The site on this homogentisate 1,2-dioxygenase, from an unclassified Phenylobacterium, poses an awkward chemical problem. Much of it is loop, rich in proline, glycine and serine, so a binder must satisfy exposed polar backbone while covering scattered hydrophobic side chains.

The target sequence is: MAAAAWPVLALAAGQALAQQPPPETCTAISDEGLPPALAGWANRSPVTAAADVSGVAAAQLPVGRSIAAKLRPTRDVIFPVLPAQPGGSVSHSGLFELPITEAGDYQISLGGGAWIDVVSGESSIQSSRHGPGPACSSVRKTVTFPLQPGRYVVTITGAGDPELVLMASHAAP

The starting design, a 65-residue minibinder, is: MKYLYPVTIDAKEYKENFPAHIIDGKIFVDLRFKKDGKTYSLKQIYEEDKEKGVFKLISEKVEEI

Predicted complex (target, then binder):
């Protein structure tokens, strides 16, 4: 690549080759070969989402563990902040506690459509990137957050299904 | 206290994230949140403007509970 006046961002022109294939190109959904960050995706622990911050200690989302979350009707949830996206009133939402012991980038991955916020007190943490899950897997969405050590509240907003798989991981660089 | 999501929401993006939440071209928001130690109920209705490709806010009620 001599004299590439094209910046490294020109590799983003391969976005059609990134992890966003059309659904019709998958002959089957398979979770084999998931990246190391998702190594525990298939091994799901049941967790009932909290309806408010006072309940999040019982709704743990520990880094490195997938959970099969049971969500609540959105109108029964008291969000610690206004969610960035409202979802519809006929939807499911919930709160989880995310303990972080090491500073770094963390991804939150979902097996379905919903909005993710990460909250510290009454402030939302800005995500650094987002996208689809690995091609042809059951991982539908991944959002990355830069986090310091602390206990965060993860809010899931507007899921169409009351059951949702989610996982927090150290993000791959 | 009055809290708003944007007056308009991009319809393509919303439909990609929440297709099951659109009822007869409308979005009904009904949620509760904390702000400054108080709890609020937010109810909103958006209606699709297909010409502009957005959902427009047509009704909002914010109430401390």
């Amino acid at each position: 690549m001599a004299a590439a006046a094209w910046p490294v961002l020109a590799l983003a022109a391969g976005q059609a080759l990134a992890q966003q294939p059309p659904p019709e190109t998958c002959t089957a959904i398979s979770d084999e070969g998931l990246p190391p960050a998702l190594a525990g995706w298939a091994n799901r622990s049941p967790v009932t989402a909290a309806a408010d911050v006072s309940g999040v200690a019982a709704a743990q989302l520990p880094v490195g563990r997938s959970i099969a979350a049971k969500l609540r009707p959105t109108r029964d949830v008291i969000f610690p902040v206004l969610p960035a996206q409202p979802g519809g009133s006929v939807s499911h939402s919930g709160l989880f506690e995310l303990p972080i012991t090491e500073a770094g980038d963390y991804q939150i991955s979902l097996g379905g459509g919903a909005w993710i916020d990460v909250v510290s007190g009454e402030s939302s943490i800005q995500s650094s990137r987002h996208g689809p899950g690995p091609a042809c897997s059951s991982v539908r969405k991944t959002v990355t957050f830069p986090l310091q050590p602390g206990r965060y509240v993860v809010t899931i907003t507007g899921a169409g299904d009351p059951e949702l798989v989610l996982m927090a991981s150290h993000a791959a660089p | 206290m009055k809290y708003l999501y944007p007056v308009t929401i991009d319809a393509k993006e919303y439909k990609e994230n929440f297709p099951a939440h659109i009822i007869d071209g409308k979005i009904f928001v009904d949620l509760r949140f904390k702000k400054d130690g108080k709890t609020y109920s937010l109810k909103q209705i958006y209606e699709e403007d297909k010409e502009k490709g957005v959902f427009k806010l047509i009704s909002e009620k914010v109430e401390e509970i």

The structures are models, and computation rather than experiment decides whether a change helps, harms or leaves binding alone. Replacements are always in the binder, and any residue numbered above 65 belongs to the target.

At the start, the binder's second strand makes backbone hydrogen bonds from F28 to S89 and from R32 and K34 to F79. Binder residues Y5, F18 and H21 lie along the target loop from L82 to S91.

The first mutant, F18L, L31Y and G37L, is predicted to leave binding about unchanged. L18 gives up most of the phenylalanine's contact with Q85, G87, A114 and G158. On the second strand, Y31 reaches T74, F79 and T157 and hydrogen-bonds to the G87 backbone, so gain and loss may cancel. The starting design stays.

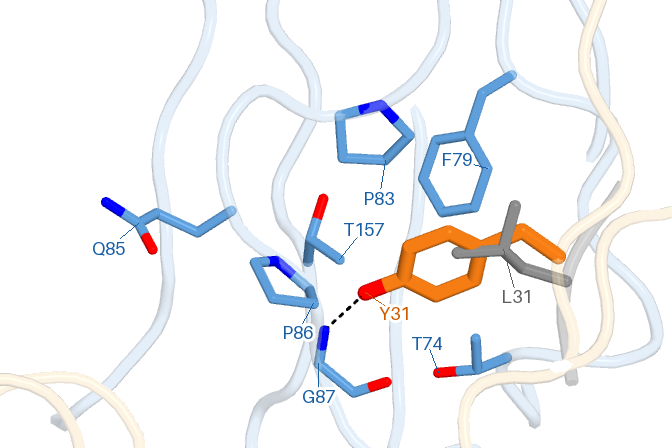
L31Y near target F79, P83 and G87, with the old side chain gray, the new one orange and target residues blue. In every panel, a dashed line is a polar contact in that particular model; the discussion ignores those that don't recur across predictions.

With Y5R, F28A and K35L, predicted binding also holds steady. R5 covers less of the target loop than tyrosine but keeps the hydrogen bond to the P83 backbone and adds one to Q85. A28 retains the bonds to S89, which use the binder's main chain and need no ring.

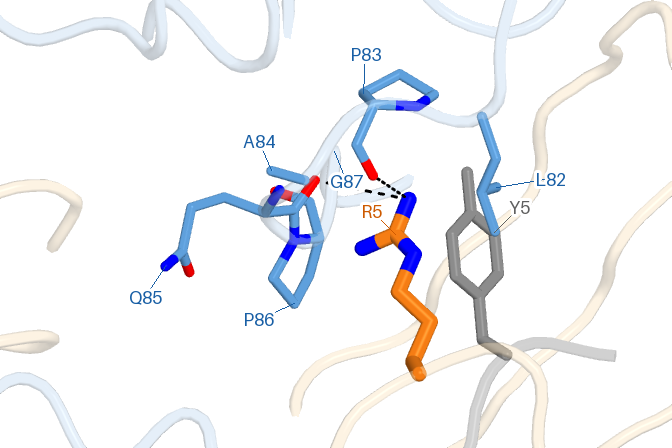
Y5R beside the target loop from L82 to G87.

Combining Y5F, R32E and K34P is predicted to weaken binding greatly. The model cannot place this mutant reliably, so any explanation rests on the old contacts. F5 lacks tyrosine's hydroxyl, E32 reverses a charge near R75, and proline removes the backbone NH where K34 pairs with F79. Any of these could contribute.

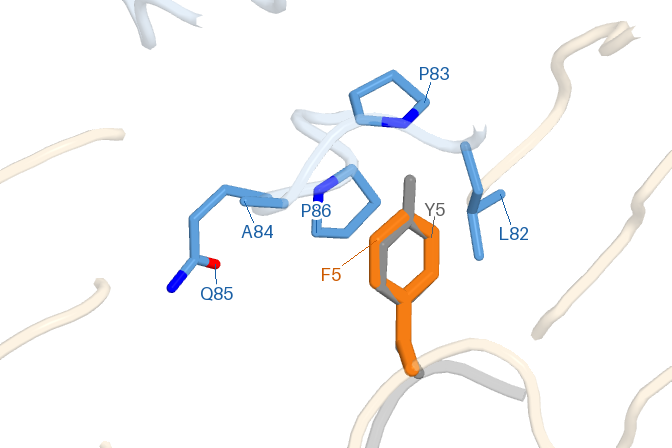
Y5F, laid onto the earlier design's pose, beside target L82 to P86.

H21D with D36N makes no appreciable difference to predicted binding. In its loop, D21 keeps a hydrogen bond to the G88 backbone but loses histidine's contacts with G87, S91 and G158. N36 removes a negative charge close to E122, a relief that may offset those losses.

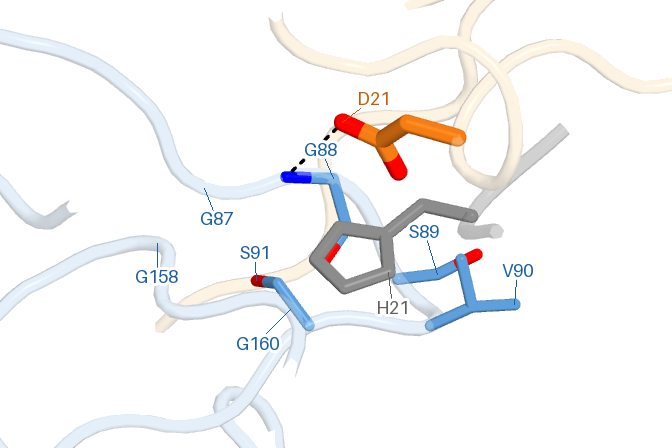
H21D near target G88, S91 and G158.

The pair G37H and L42I is likewise predicted to preserve binding. H37 loses the glycine's backbone hydrogen bond to E122, and I42, like the leucine, only grazes L82. Both positions seem peripheral.

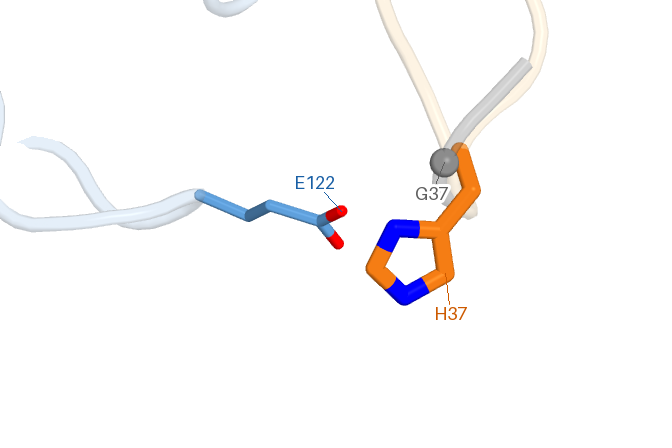
G37H next to target E122.

Next come F18H, K34V and T39W, which are predicted to weaken binding. The more polar H18 keeps only a faint touch on G158. V34 still pairs with F79 but no longer reaches I78, which W39 contacts much as threonine does. Lost nonpolar contact at 18 or 34 is a plausible cause.

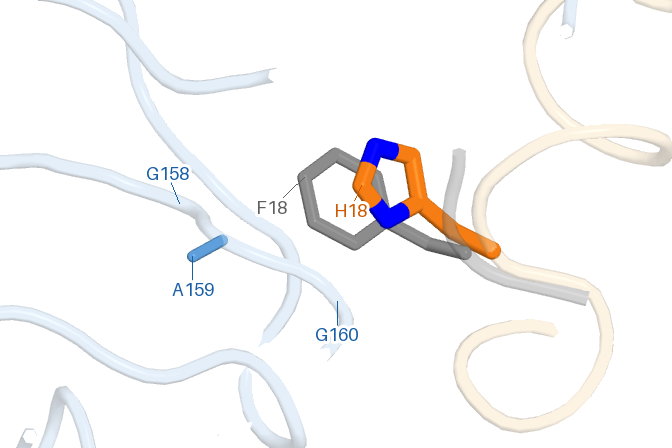
F18H near target G158 to G160, with the old binder laid onto the new pose.

H21N together with R32K is predicted to strengthen binding. The compact amide of N21 preserves hydrogen bonds to the G88 and G158 backbones, and K32 repeats arginine's contacts with R75, I78 and F79. Elsewhere on the binder, Y14 now bonds to the P86 backbone, F18 meets that proline and I23 meets V90. A closer fit around the loop may explain the gain, though neither replacement can claim it alone. Both are carried forward.

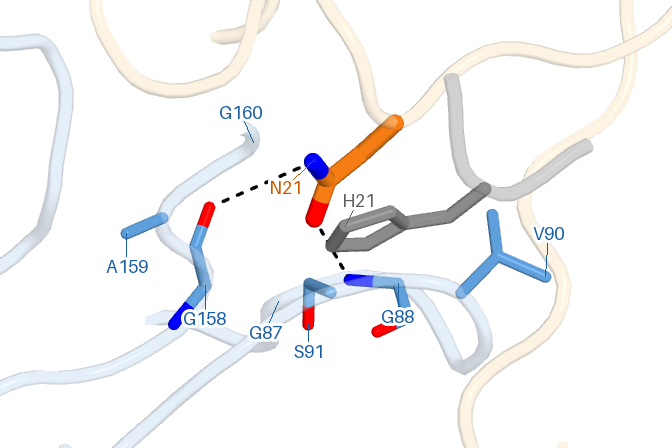
H21N near target G87, G88 and G158.

Adding N17I and S59E is predicted to strengthen binding further. In the binder's first helix, I17 keeps asparagine's contact with W115 and extends to Q85, and a hydrocarbon side chain should suit the face of a tryptophan. Position 59 makes no lasting target contact either way, but an indirect effect cannot be excluded. This mutant becomes the best design so far.

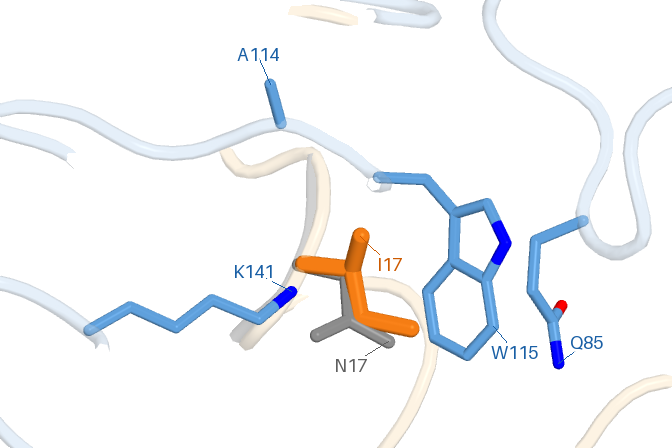
N17I beside target Q85 and W115.

The mutant L4E, I9A and K32R is predicted to weaken binding. R32 makes the same contacts as lysine, whereas A9 no longer reaches P86 and E4 leaves L82. Binder Y14 also loses its bond to P86, so thinner coverage of that proline is a reasonable suspect.

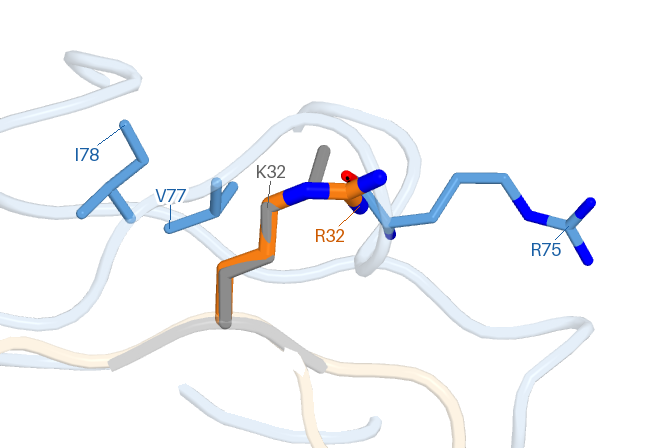
K32R near target R75, V77 and I78.

Predicted binding also weakens with V29L and K32E. L29 still rests against P86. E32 keeps the pairing with F79 but loses the hydrogen bond to the R75 backbone, probably because a carboxylate cannot donate to a carbonyl as lysine and arginine can. Binder N21 loses its bond to G88 as well.

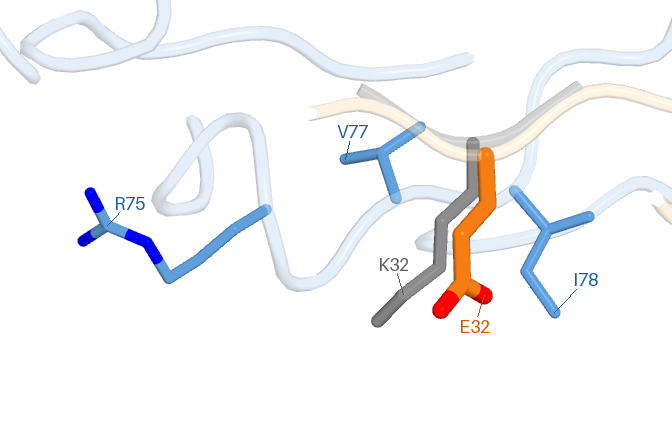
K32E near target R75, V77 and I78.

Y14F, F18K and K34N together are predicted to weaken binding sharply. Without its hydroxyl, F14 loses the bond to P86 and all steady contact. K18 bonds to that backbone instead but gives up the ring's contacts with Q85, G87 and W115, while N34 lets go of I78. Binder I17 also leaves Q85 and W115, so the damage appears to span the whole patch.

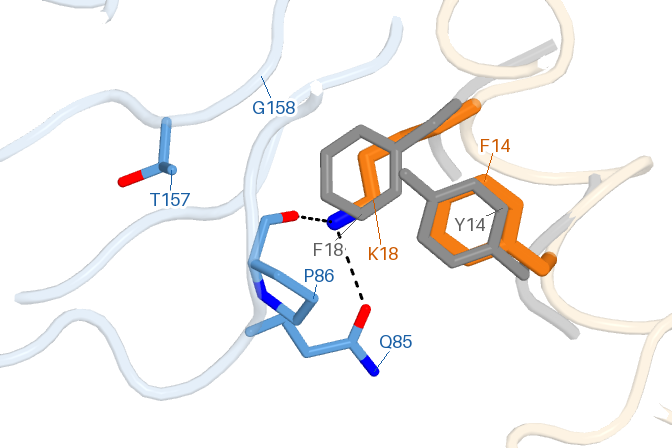
F18K and Y14F near target Q85, P86 and G158, with the old binder laid onto the new pose.

For F18I with F28L, the prediction is weaker binding. The pose shifts, and I18 touches only A114 and G158, while L28 keeps the bonds to S89. A short, branched side chain may be unable to bridge from P86 to W115 as the flat ring does.

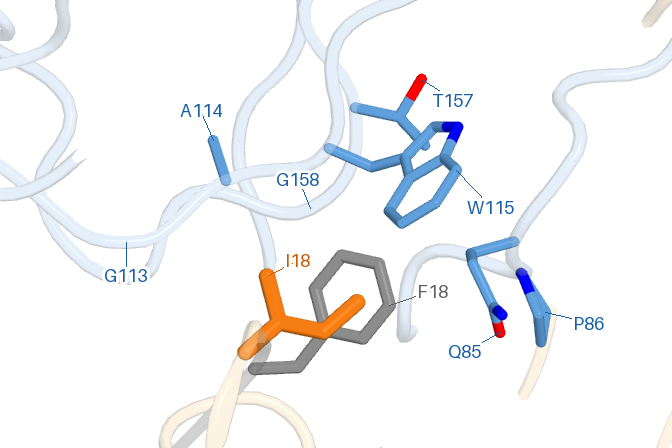
F18I among target P86, A114, W115 and G158.

The replacements M1N, L4V and F28Y are predicted to strengthen binding. N1 stays clear of the target, V4 only brushes L82, and Y28 makes the same bonds to S89. Binder F33 gains contact with V81, but otherwise the contacts do not explain the improvement. All three join the best design so far.

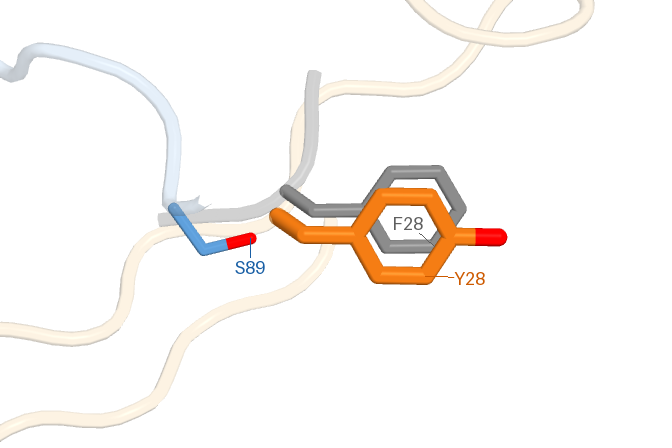
F28Y beside target S89.

V29L combined with F33D is predicted to weaken binding severely. No dependable bound arrangement emerges. F33 normally sits against F79, V81 and L82, a hydrophobic patch where aspartate would be costly to bury. The earlier V29L mutant keeps its pose, which points toward F33D without isolating it.

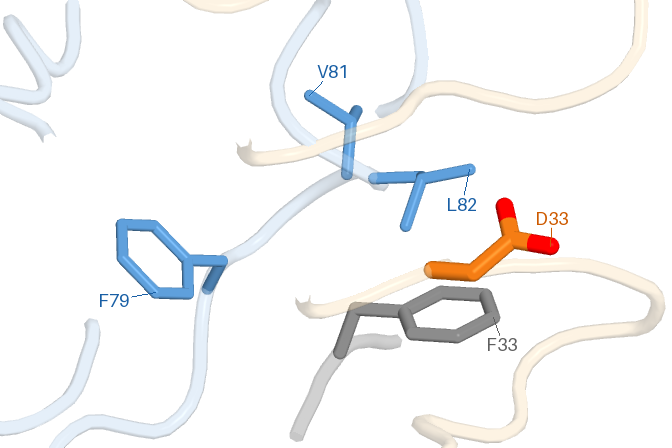
F33D, laid onto the earlier design's pose, near target F79, V81 and L82.

Y28L with D30F is predicted to weaken binding. L28 maintains the bonds to S89, and F30 rests against R75, which aspartate only skims. However, binder Y14 and F18 both lose P86, suggesting that the new contact comes at the expense of the loop.

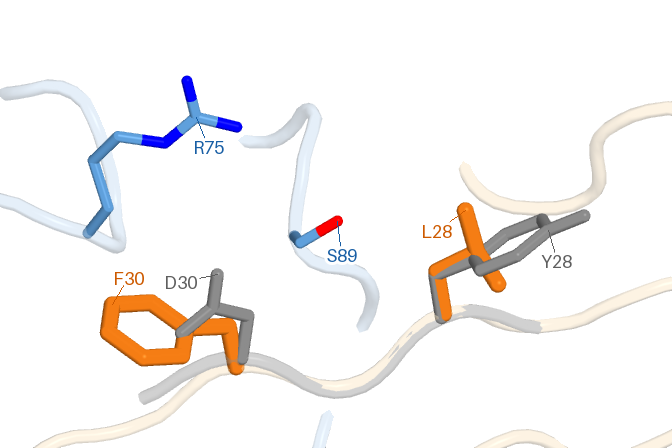
Y28L and D30F near target R75 and S89, with the old binder laid onto the new pose.

The mutant V4I and F18Y is predicted to weaken binding. I4 sits more firmly on L82, and Y18 keeps the ring's contacts while adding A114 and a hydrogen bond to the Q85 backbone. Binder F33 loses V81, but the contacts offer no clear reason for the decline.

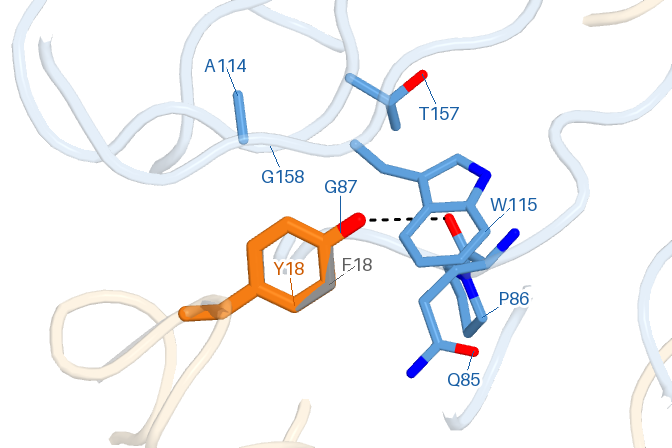
F18Y among target Q85, P86, A114 and W115, with the old binder laid onto the new pose.

The best design overall carries M1N, L4V, N17I, H21N, F28Y, R32K and S59E. It is predicted to bind far more strongly than the start, and its interface is modelled with confidence.

Its sequence is: NKYVYPVTIDAKEYKEIFPANIIDGKIYVDLKFKKDGKTYSLKQIYEEDKEKGVFKLIEEKVEEI

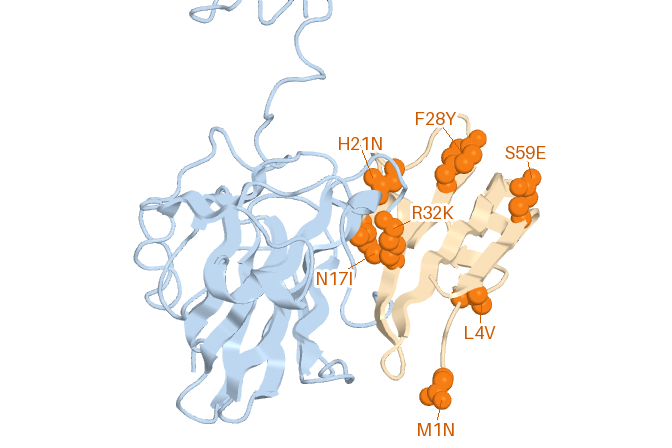
The final complex, with the target pale blue, the binder pale orange and side chains that differ from the start as orange spheres.

Against this target, the predictions favor a binder strand whose backbone pairs with S89 at position 28 and with F79 at 32 and 34. Along it, they favor a long hydrogen-bond donor at 32 for the R75 backbone, phenylalanine at 33 for the F79, V81 and L82 patch, and lysine at 34 to reach I78. Tyrosine is the favored residue at 28, although alanine is tolerated.

Around target P86 and W115, they favor tyrosine at binder position 14, isoleucine at 17 and phenylalanine at 18, supported by I9 and V29. A small polar residue at 21 suits the G88 backbone, and a donor at 5 suits that of P83.

The predictions argue against proline at 34, acidic residues at 32 or 33, and replacing F18, where only leucine appears in a mutant that holds level. Since every mutant combines replacements, these preferences remain inferences, and extra contacts alone do not ensure stronger predicted binding.